# Mutating an antibody Fv against a DUF861 domain-containing protein

Our target is a DUF861 domain-containing protein from Alphaproteobacteria: MTETRLDYERDGTTYVGEWAADVGAWRVHYDEWEFCHVLEGVCELTPDGGAPQRYTAGDSFVIEPGFSGVWRVVEPMRKRFVVRIG

Our starting Fv, with heavy chain (HC) and light chain (LC) each numbered sequentially: VH: QVQLPESGPRLVKPSETLSLTCSVSGESLNIPNLIATWIRQHPGKGLEWIGNIYNSGSTNYSPSLKTRLTISIDTSKNQFYLRLNSATAADTAVYYCARTVKRPSKKHNHFDYDTVWGQGTTVTVSS VL: DIVMTQSPLSLPVTPGEPASISCRSSQSLSRPHLPDKLDWYLQKPGQSPQLLIYLASFRASGVPDRFSGSGSGTYFTLKISRVEAEDVGVYYCMQSSRPPPTFGQGTKVEIK

Folding the sequences together gives this model.
Amino acid sequence: MTETRLDYERDGTTYVGEWAADVGAWRVHYDEWEFCHVLEGVCELTPDGGAPQRYTAGDSFVIEPGFSGVWRVVEPMRKRFVVRIG
Amino acid sequence: QVQLPESGPRLVKPSETLSLTCSVSGESLNIPNLIATWIRQHPGKGLEWIGNIYNSGSTNYSPSLKTRLTISIDTSKNQFYLRLNSATAADTAVYYCARTVKRPSKKHNHFDYDTVWGQGTTVTVSS
Amino acid sequence: DIVMTQSPLSLPVTPGEPASISCRSSQSLSRPHLPDKLDWYLQKPGQSPQLLIYLASFRASGVPDRFSGSGSGTYFTLKISRVEAEDVGVYYCMQSSRPPPTFGQGTKVEIK
């Protein structure tokens, strides 16, 4: 289960909000740029052909356009994000 | 109450510029998360998105019309505009303006959309 | 451009009965963490279009709760739980998840 709260949108290209998810894993592909700041929980992002990258509360990271891989929520998590399309 | 009458010449000669104005009343165009949009509907056909403009001035255009198309906004006059150069008979349609405002929602975790359309104006391109 | 394909193109209905319209996109409308930007519009005879559903599932202000939207990715559905005579017209889906925004071809709903 995932849930998104959108706090801000500009020009259809920039979004700011909060995202929460229960334990699970799914494939993702980003055409977008995303900044993430983890508030609670644990996730691992595994790029195709790469090693898992683990993030926990207090961590910040960026997902670059072109990322493909697996988003895994290890402990139920919540994060703030900035997404830019294009 | 928000209203969006479209205005401009109803008959346009081929090769001339199709030029329309959307005059907005009942609220200001100078607000965050406002999207002003032009849509058209050819005789007996469905809806075709033409382009939009944000109150920031940022525009997006239909690729098939982009080379001939200009959309602009004048928040001091509370109007936005469509200019389509080098008109042909294929541009004959009903033209609609619309505006969408996205506001924070108290009912769900996404924005509430508030969309109002104009009544439409028929433009004929013929000799 | 993303092609939006509606089915059926013509839908004769009996008042009081449910109705369903589908909309399929040629590419996924999904983006990470964002809702699918899929809207439904109704154009009643002789009128301008009006927004019914936005972001796949949220009803616009003033839209009766007999209208509901669902779906994600490439397949979306508009349902009318109990059709009323005032619901006749042409229904359009539109995506704005990926530029340029594109409409489906329309579904004409009319009373049998």

Every structure and binding outcome here is a prediction, with no experimental measurement behind it.

## Round 1: HC F111A

We begin by trimming HC Phe111, which rests against the target's Leu6, Tyr8 and Glu9, to alanine. The mutation is predicted to weaken binding, so we keep phenylalanine. No reliable model of the complex emerges, but a methyl group probably cannot cover this strand as the ring does.

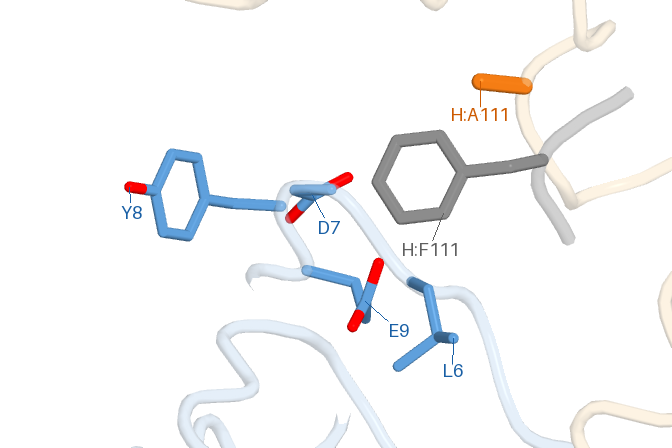
HC F111A beside target Leu6, Asp7, Tyr8 and Glu9, with the old side chain gray, the new one orange and target residues blue. In every panel, a dashed line is a polar contact in that particular model; a bond that most other predictions lack is treated as absent in the text.

## Round 2: LC L34R

Next, LC Leu34, lying against target Tyr15, becomes arginine. The modelled interaction gets much weaker, and leucine stays. We cannot place the arginine with confidence, though a charge plausibly suits this nonpolar contact poorly.

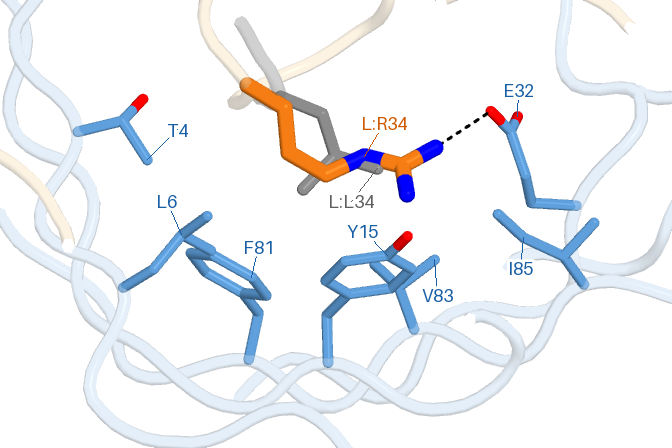
LC L34R with target Leu6, Tyr15, Phe81, Val83 and Ile85.

## Round 3: HC F111M / LC L34I

Now HC Phe111, on target Leu6, Tyr8 and Glu9, becomes methionine, while LC Leu34, on target Tyr15, becomes isoleucine. Predicted binding is essentially unchanged, and we keep neither. Methionine only grazes Glu9, but isoleucine meets target Tyr15 and Ile85, and LC Lys37 settles against Tyr15. Gains and losses may cancel.

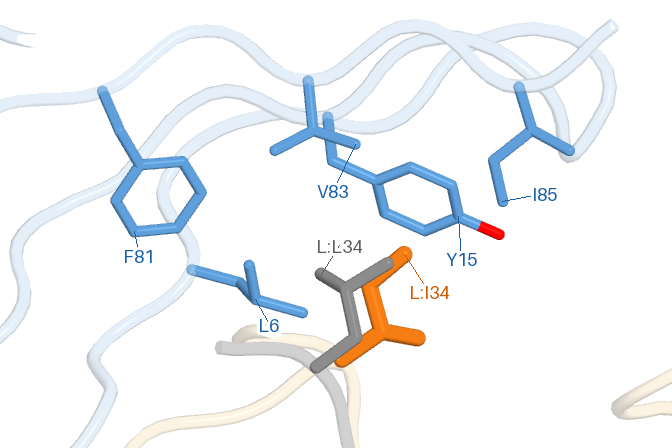
LC L34I with target Tyr15, Phe81, Val83 and Ile85.

## Round 4: HC N109W

HC Asn109 hydrogen-bonds to target Glu3, leans on Arg5 and pairs backbone to backbone with Leu6. Tryptophan here is predicted to impair binding, so the starting design stands. The ring merely brushes the strand, and LC His33 loses its hold on target Glu34 and Phe81. Bulk seems a poor substitute for well-placed hydrogen bonds.

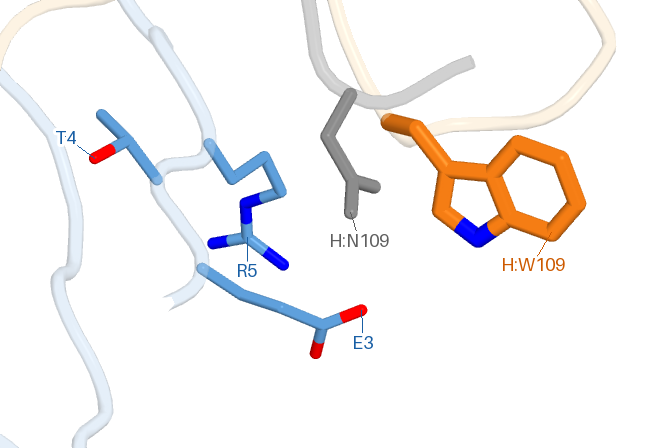
HC N109W beside target Glu3, Thr4 and Arg5.

## Round 5: HC P104K

HC Pro104, in CDR-H3, has no lasting contact with the target. With lysine there, the design is predicted to bind much more tightly and becomes the best design so far. The lysine forms a salt bridge with target Asp7. That pairing likely explains the gain, although removing proline may also relax the loop.

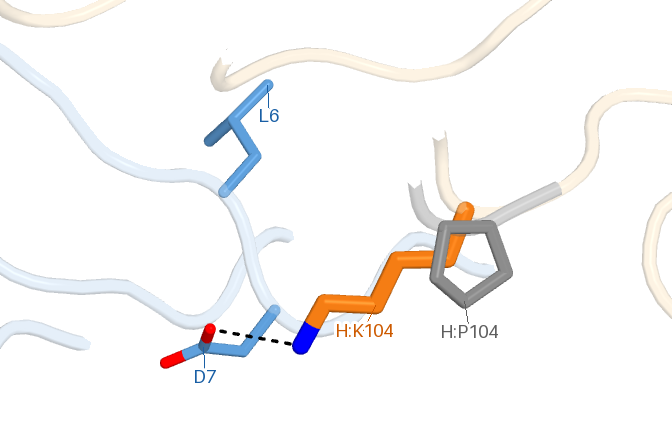
HC P104K beside target Leu6 and Asp7.

## Round 6: LC H33W

In CDR-L1, LC His33 sits against target Trp19, Lys79 and Phe81, hydrogen-bonding to Trp19, Glu34, Lys79 and, through its backbone, Thr4. With tryptophan, the modelled interaction gets weaker, so we leave this mutation behind. The backbone bond survives, but the ring shifts toward target Tyr15, Glu32, Val83 and Ile85, abandoning histidine's polar partners. It is probably too large for their pocket.

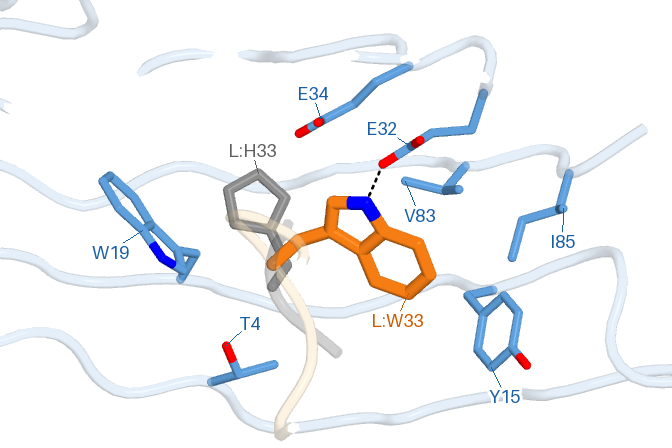
LC H33W with target Tyr15, Trp19, Glu32 and Glu34.

## Round 7: LC L34Q/K37I

Here LC Leu34, touching target Leu6 and Tyr15, becomes glutamine, and LC Lys37, hydrogen-bonded to Tyr15, becomes isoleucine. The pair is predicted to impair binding severely, and we drop it.

Glutamine retains only Tyr15, and isoleucine finds no steady partner. HC Lys102 also loses its salt bridge to target Glu9, and LC His33 its bond to target Thr4. The disturbance appears to spread, though we cannot assign it to either mutation.

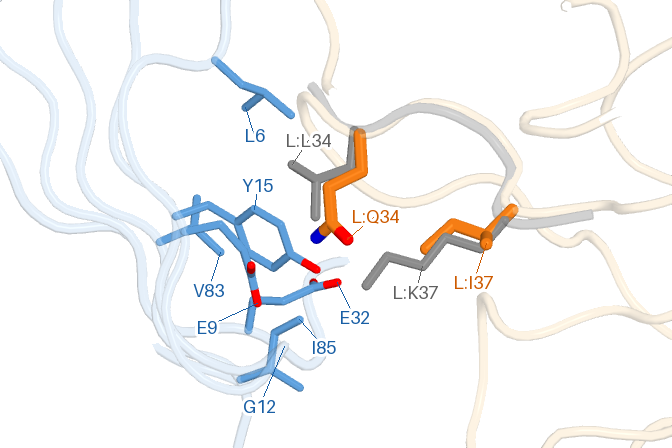
LC L34Q/K37I with target Leu6, Glu9 and Tyr15.

## Round 8: HC S58Y/H110F

HC Ser58, just skimming target Asp11, becomes tyrosine, while HC His110, against target Thr4 and Leu6, becomes phenylalanine. Together they are predicted to improve binding, and both join HC P104K in the best design so far.

Tyrosine lies against target Asp11 and Thr13, phenylalanine keeps histidine's partners, and HC Asn109 gains a hydrogen bond to the Thr4 backbone. Wider coverage or a greasier ring beside Leu6 could be responsible.

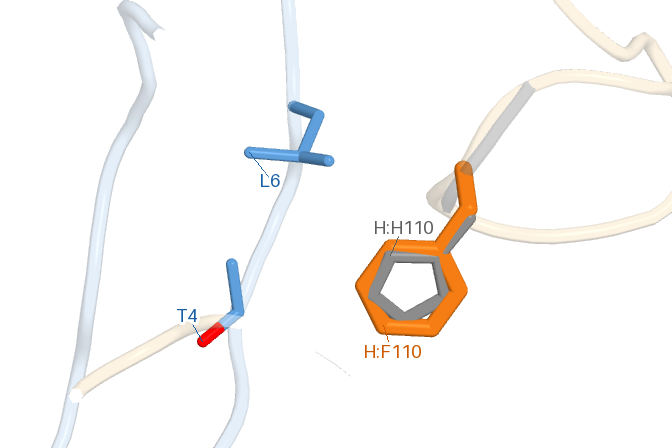
HC H110F beside target Thr4 and Leu6.

## Round 9: HC Y58H

What if HC Tyr58, on target Asp11 and Thr13, becomes histidine? Predicted binding holds about level, and tyrosine stays. The smaller ring keeps Asp11 but loses Thr13, suggesting that the latter contact adds little.

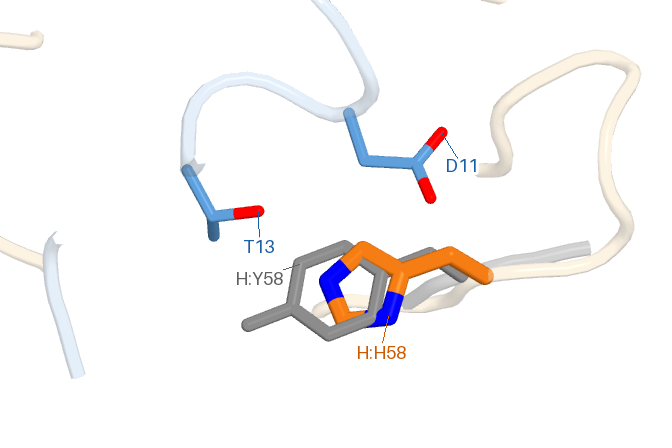
HC Y58H beside target Asp11 and Thr13.

## Round 10: HC Y54R / LC K37R

Arginine now replaces both HC Tyr54, resting on target Asp11, and LC Lys37, which lies along target Tyr15 and hydrogen-bonds to it. This design is predicted to bind more weakly, and we set it aside.

HC Arg54 bonds to the Asp11 backbone and forms a salt bridge with target Glu9, while HC Lys102 loses its own bridge there. LC Arg37 keeps only the hydrogen bond. Perhaps we have just exchanged salt bridges while giving up packing.

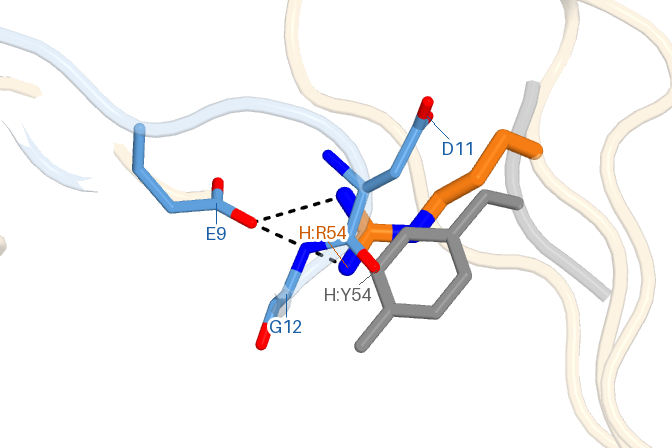
HC Y54R with target Glu9, Asp11 and Gly12.

## Round 11: LC H33T

We return to LC His33, in the pocket of target Trp19, Glu34, Lys79 and Phe81, and now also hydrogen-bonded to Tyr30. Threonine here is predicted to strengthen binding greatly, giving us a new best design so far.

It keeps hydrogen bonds to target Thr4, Glu34 and Lys79 and still touches Trp19 and Phe81. Nearby, LC Arg31 gains a salt bridge to target Asp31, LC Pro32 trades target Glu32 for Val28, and LC Leu34 trades target Leu6 for Val83. A compact polar residue may let the whole loop seat better.

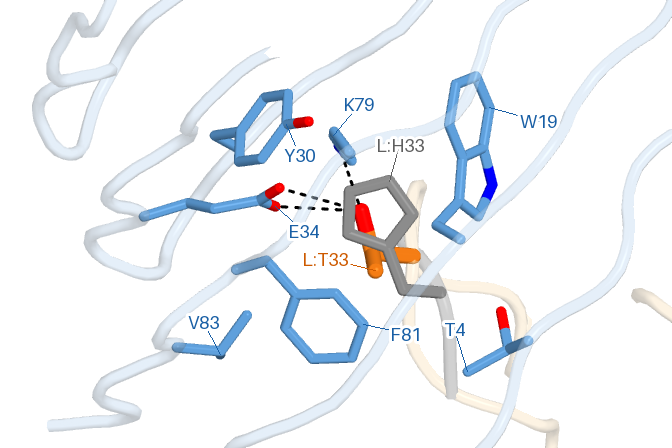
LC H33T with target Trp19, Glu34, Lys79 and Phe81.

## Round 12: HC F110I / LC R31H

HC Phe110, on target Thr4 and Leu6, becomes isoleucine. LC Arg31, salt-bridged to target Asp31 and Glu32 and touching Ile85, becomes histidine. The modelled interaction gets far weaker, and neither mutation goes forward.

Histidine hydrogen-bonds to Glu32 and touches target Val83, but the salt bridges vanish. Isoleucine keeps only Leu6, and HC Asn109 loses its bond to Thr4. Lost charge and reduced strand coverage may both matter.

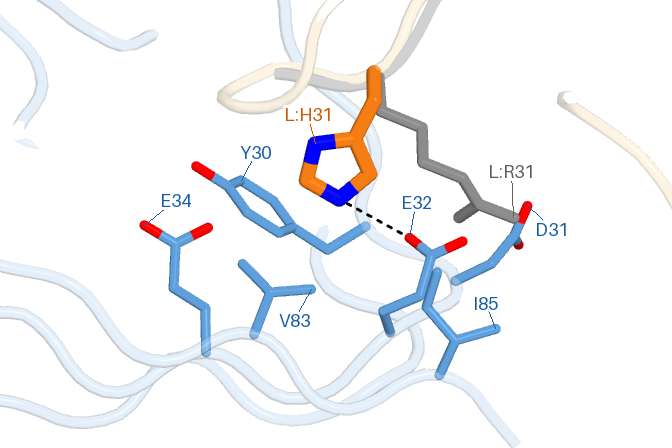
LC R31H with target Asp31, Glu32, Val83 and Ile85.

## Round 13: HC Y58E

HC Tyr58, still against target Asp11 and Thr13, now becomes glutamate. We see little change in predicted binding and retain tyrosine. Glutamate touches only Asp11, while HC Tyr54 gains a hydrogen bond to that residue's backbone. The position seems tolerant, even of an acid beside an acid.

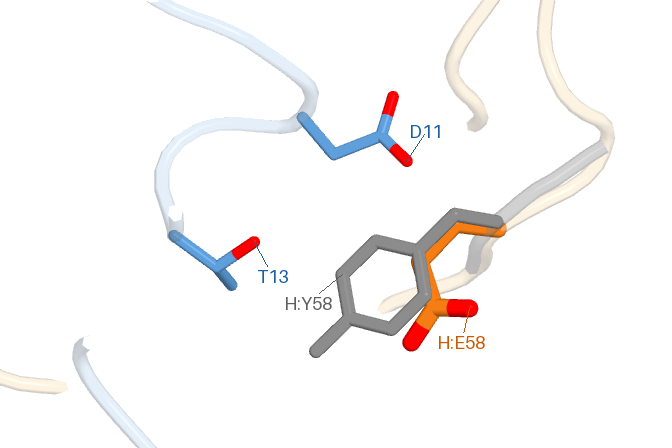
HC Y58E beside target Asp11 and Thr13.

## Round 14: LC K37Q

LC Lys37, lying along target Tyr15 and hydrogen-bonded to it, becomes glutamine. The modelled interaction stays about the same, so lysine remains. Glutamine preserves the hydrogen bond without the packing, which suggests that positive charge is dispensable here.

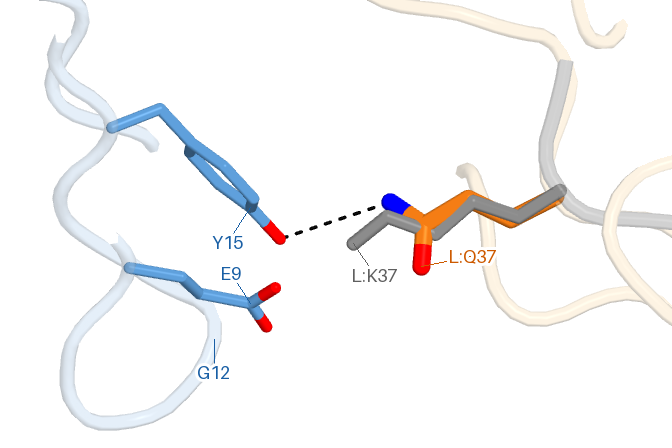
LC K37Q with target Glu9, Gly12 and Tyr15.

## Round 15: HC Y54W / LC T33K

HC Tyr54, against target Asp11 and Gly12, becomes tryptophan. LC Thr33, bonded to target Glu34 and Lys79 beside Trp19 and Phe81, becomes lysine. The combination is predicted to weaken binding sharply, and we discard it.

Tryptophan keeps tyrosine's partners. The lysine reaches target Tyr30 and Trp71 but brings its charge near Lys79, and neighbouring loop residues lose target Val28, Val83 and Ile85. HC Lys104 also ends up near target Arg5. Repulsion and crowding are plausible causes, though tryptophan may contribute.

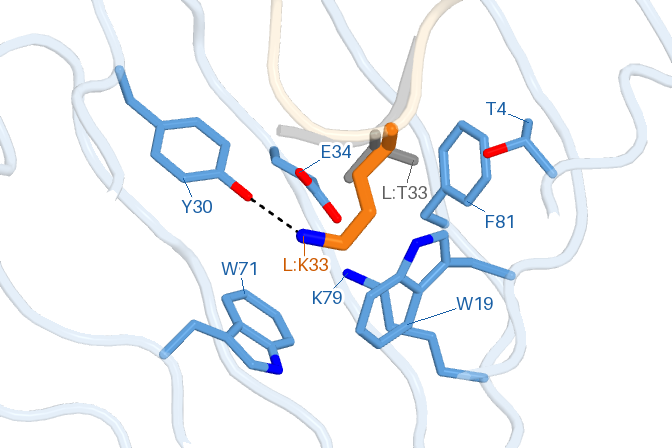
LC T33K with target Trp19, Tyr30, Glu34, Trp71 and Lys79.

## HC S58Y/P104K/H110F / LC H33T

Our best design overall carries these mutations and is predicted to bind much more tightly than the start, with a confidently modelled interface: VH: QVQLPESGPRLVKPSETLSLTCSVSGESLNIPNLIATWIRQHPGKGLEWIGNIYNSGYTNYSPSLKTRLTISIDTSKNQFYLRLNSATAADTAVYYCARTVKRKSKKHNFFDYDTVWGQGTTVTVSS VL: DIVMTQSPLSLPVTPGEPASISCRSSQSLSRPTLPDKLDWYLQKPGQSPQLLIYLASFRASGVPDRFSGSGSGTYFTLKISRVEAEDVGVYYCMQSSRPPPTFGQGTKVEIK

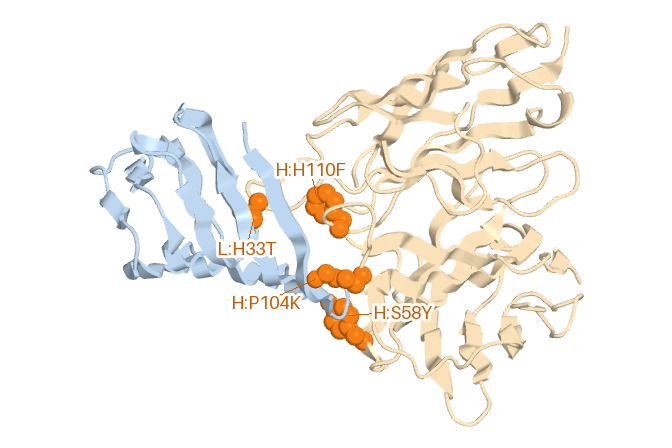
The whole final complex, with the target pale blue, the binder pale orange and side chains that differ from the start as orange spheres.

So what does this target want? Along its strand from Glu3 to Glu9, the predictions favor hydrogen bonding from HC Asn109 and large nonpolar side chains at HC 110 and 111. They also favor positive charges facing its acids: HC Lys102 at Glu9, HC Lys104 at Asp7, and LC Arg31 at Asp31 and Glu32.

In the target pocket around Glu34 and Lys79, they favor a small polar residue, threonine, at LC 33. Beside target Tyr15, they favor a nonpolar residue at LC 34 and a hydrogen-bonding one at LC 37. HC 58 is more forgiving, accepting tyrosine, histidine or glutamate.

The predictions argue against tryptophan at LC 33 or HC 109, alanine at HC 111 and arginine at LC 34. More tentatively, since the evidence comes from paired mutations, they discourage placing positive charge beside target Lys79 or competing with the existing salt bridge to target Glu9.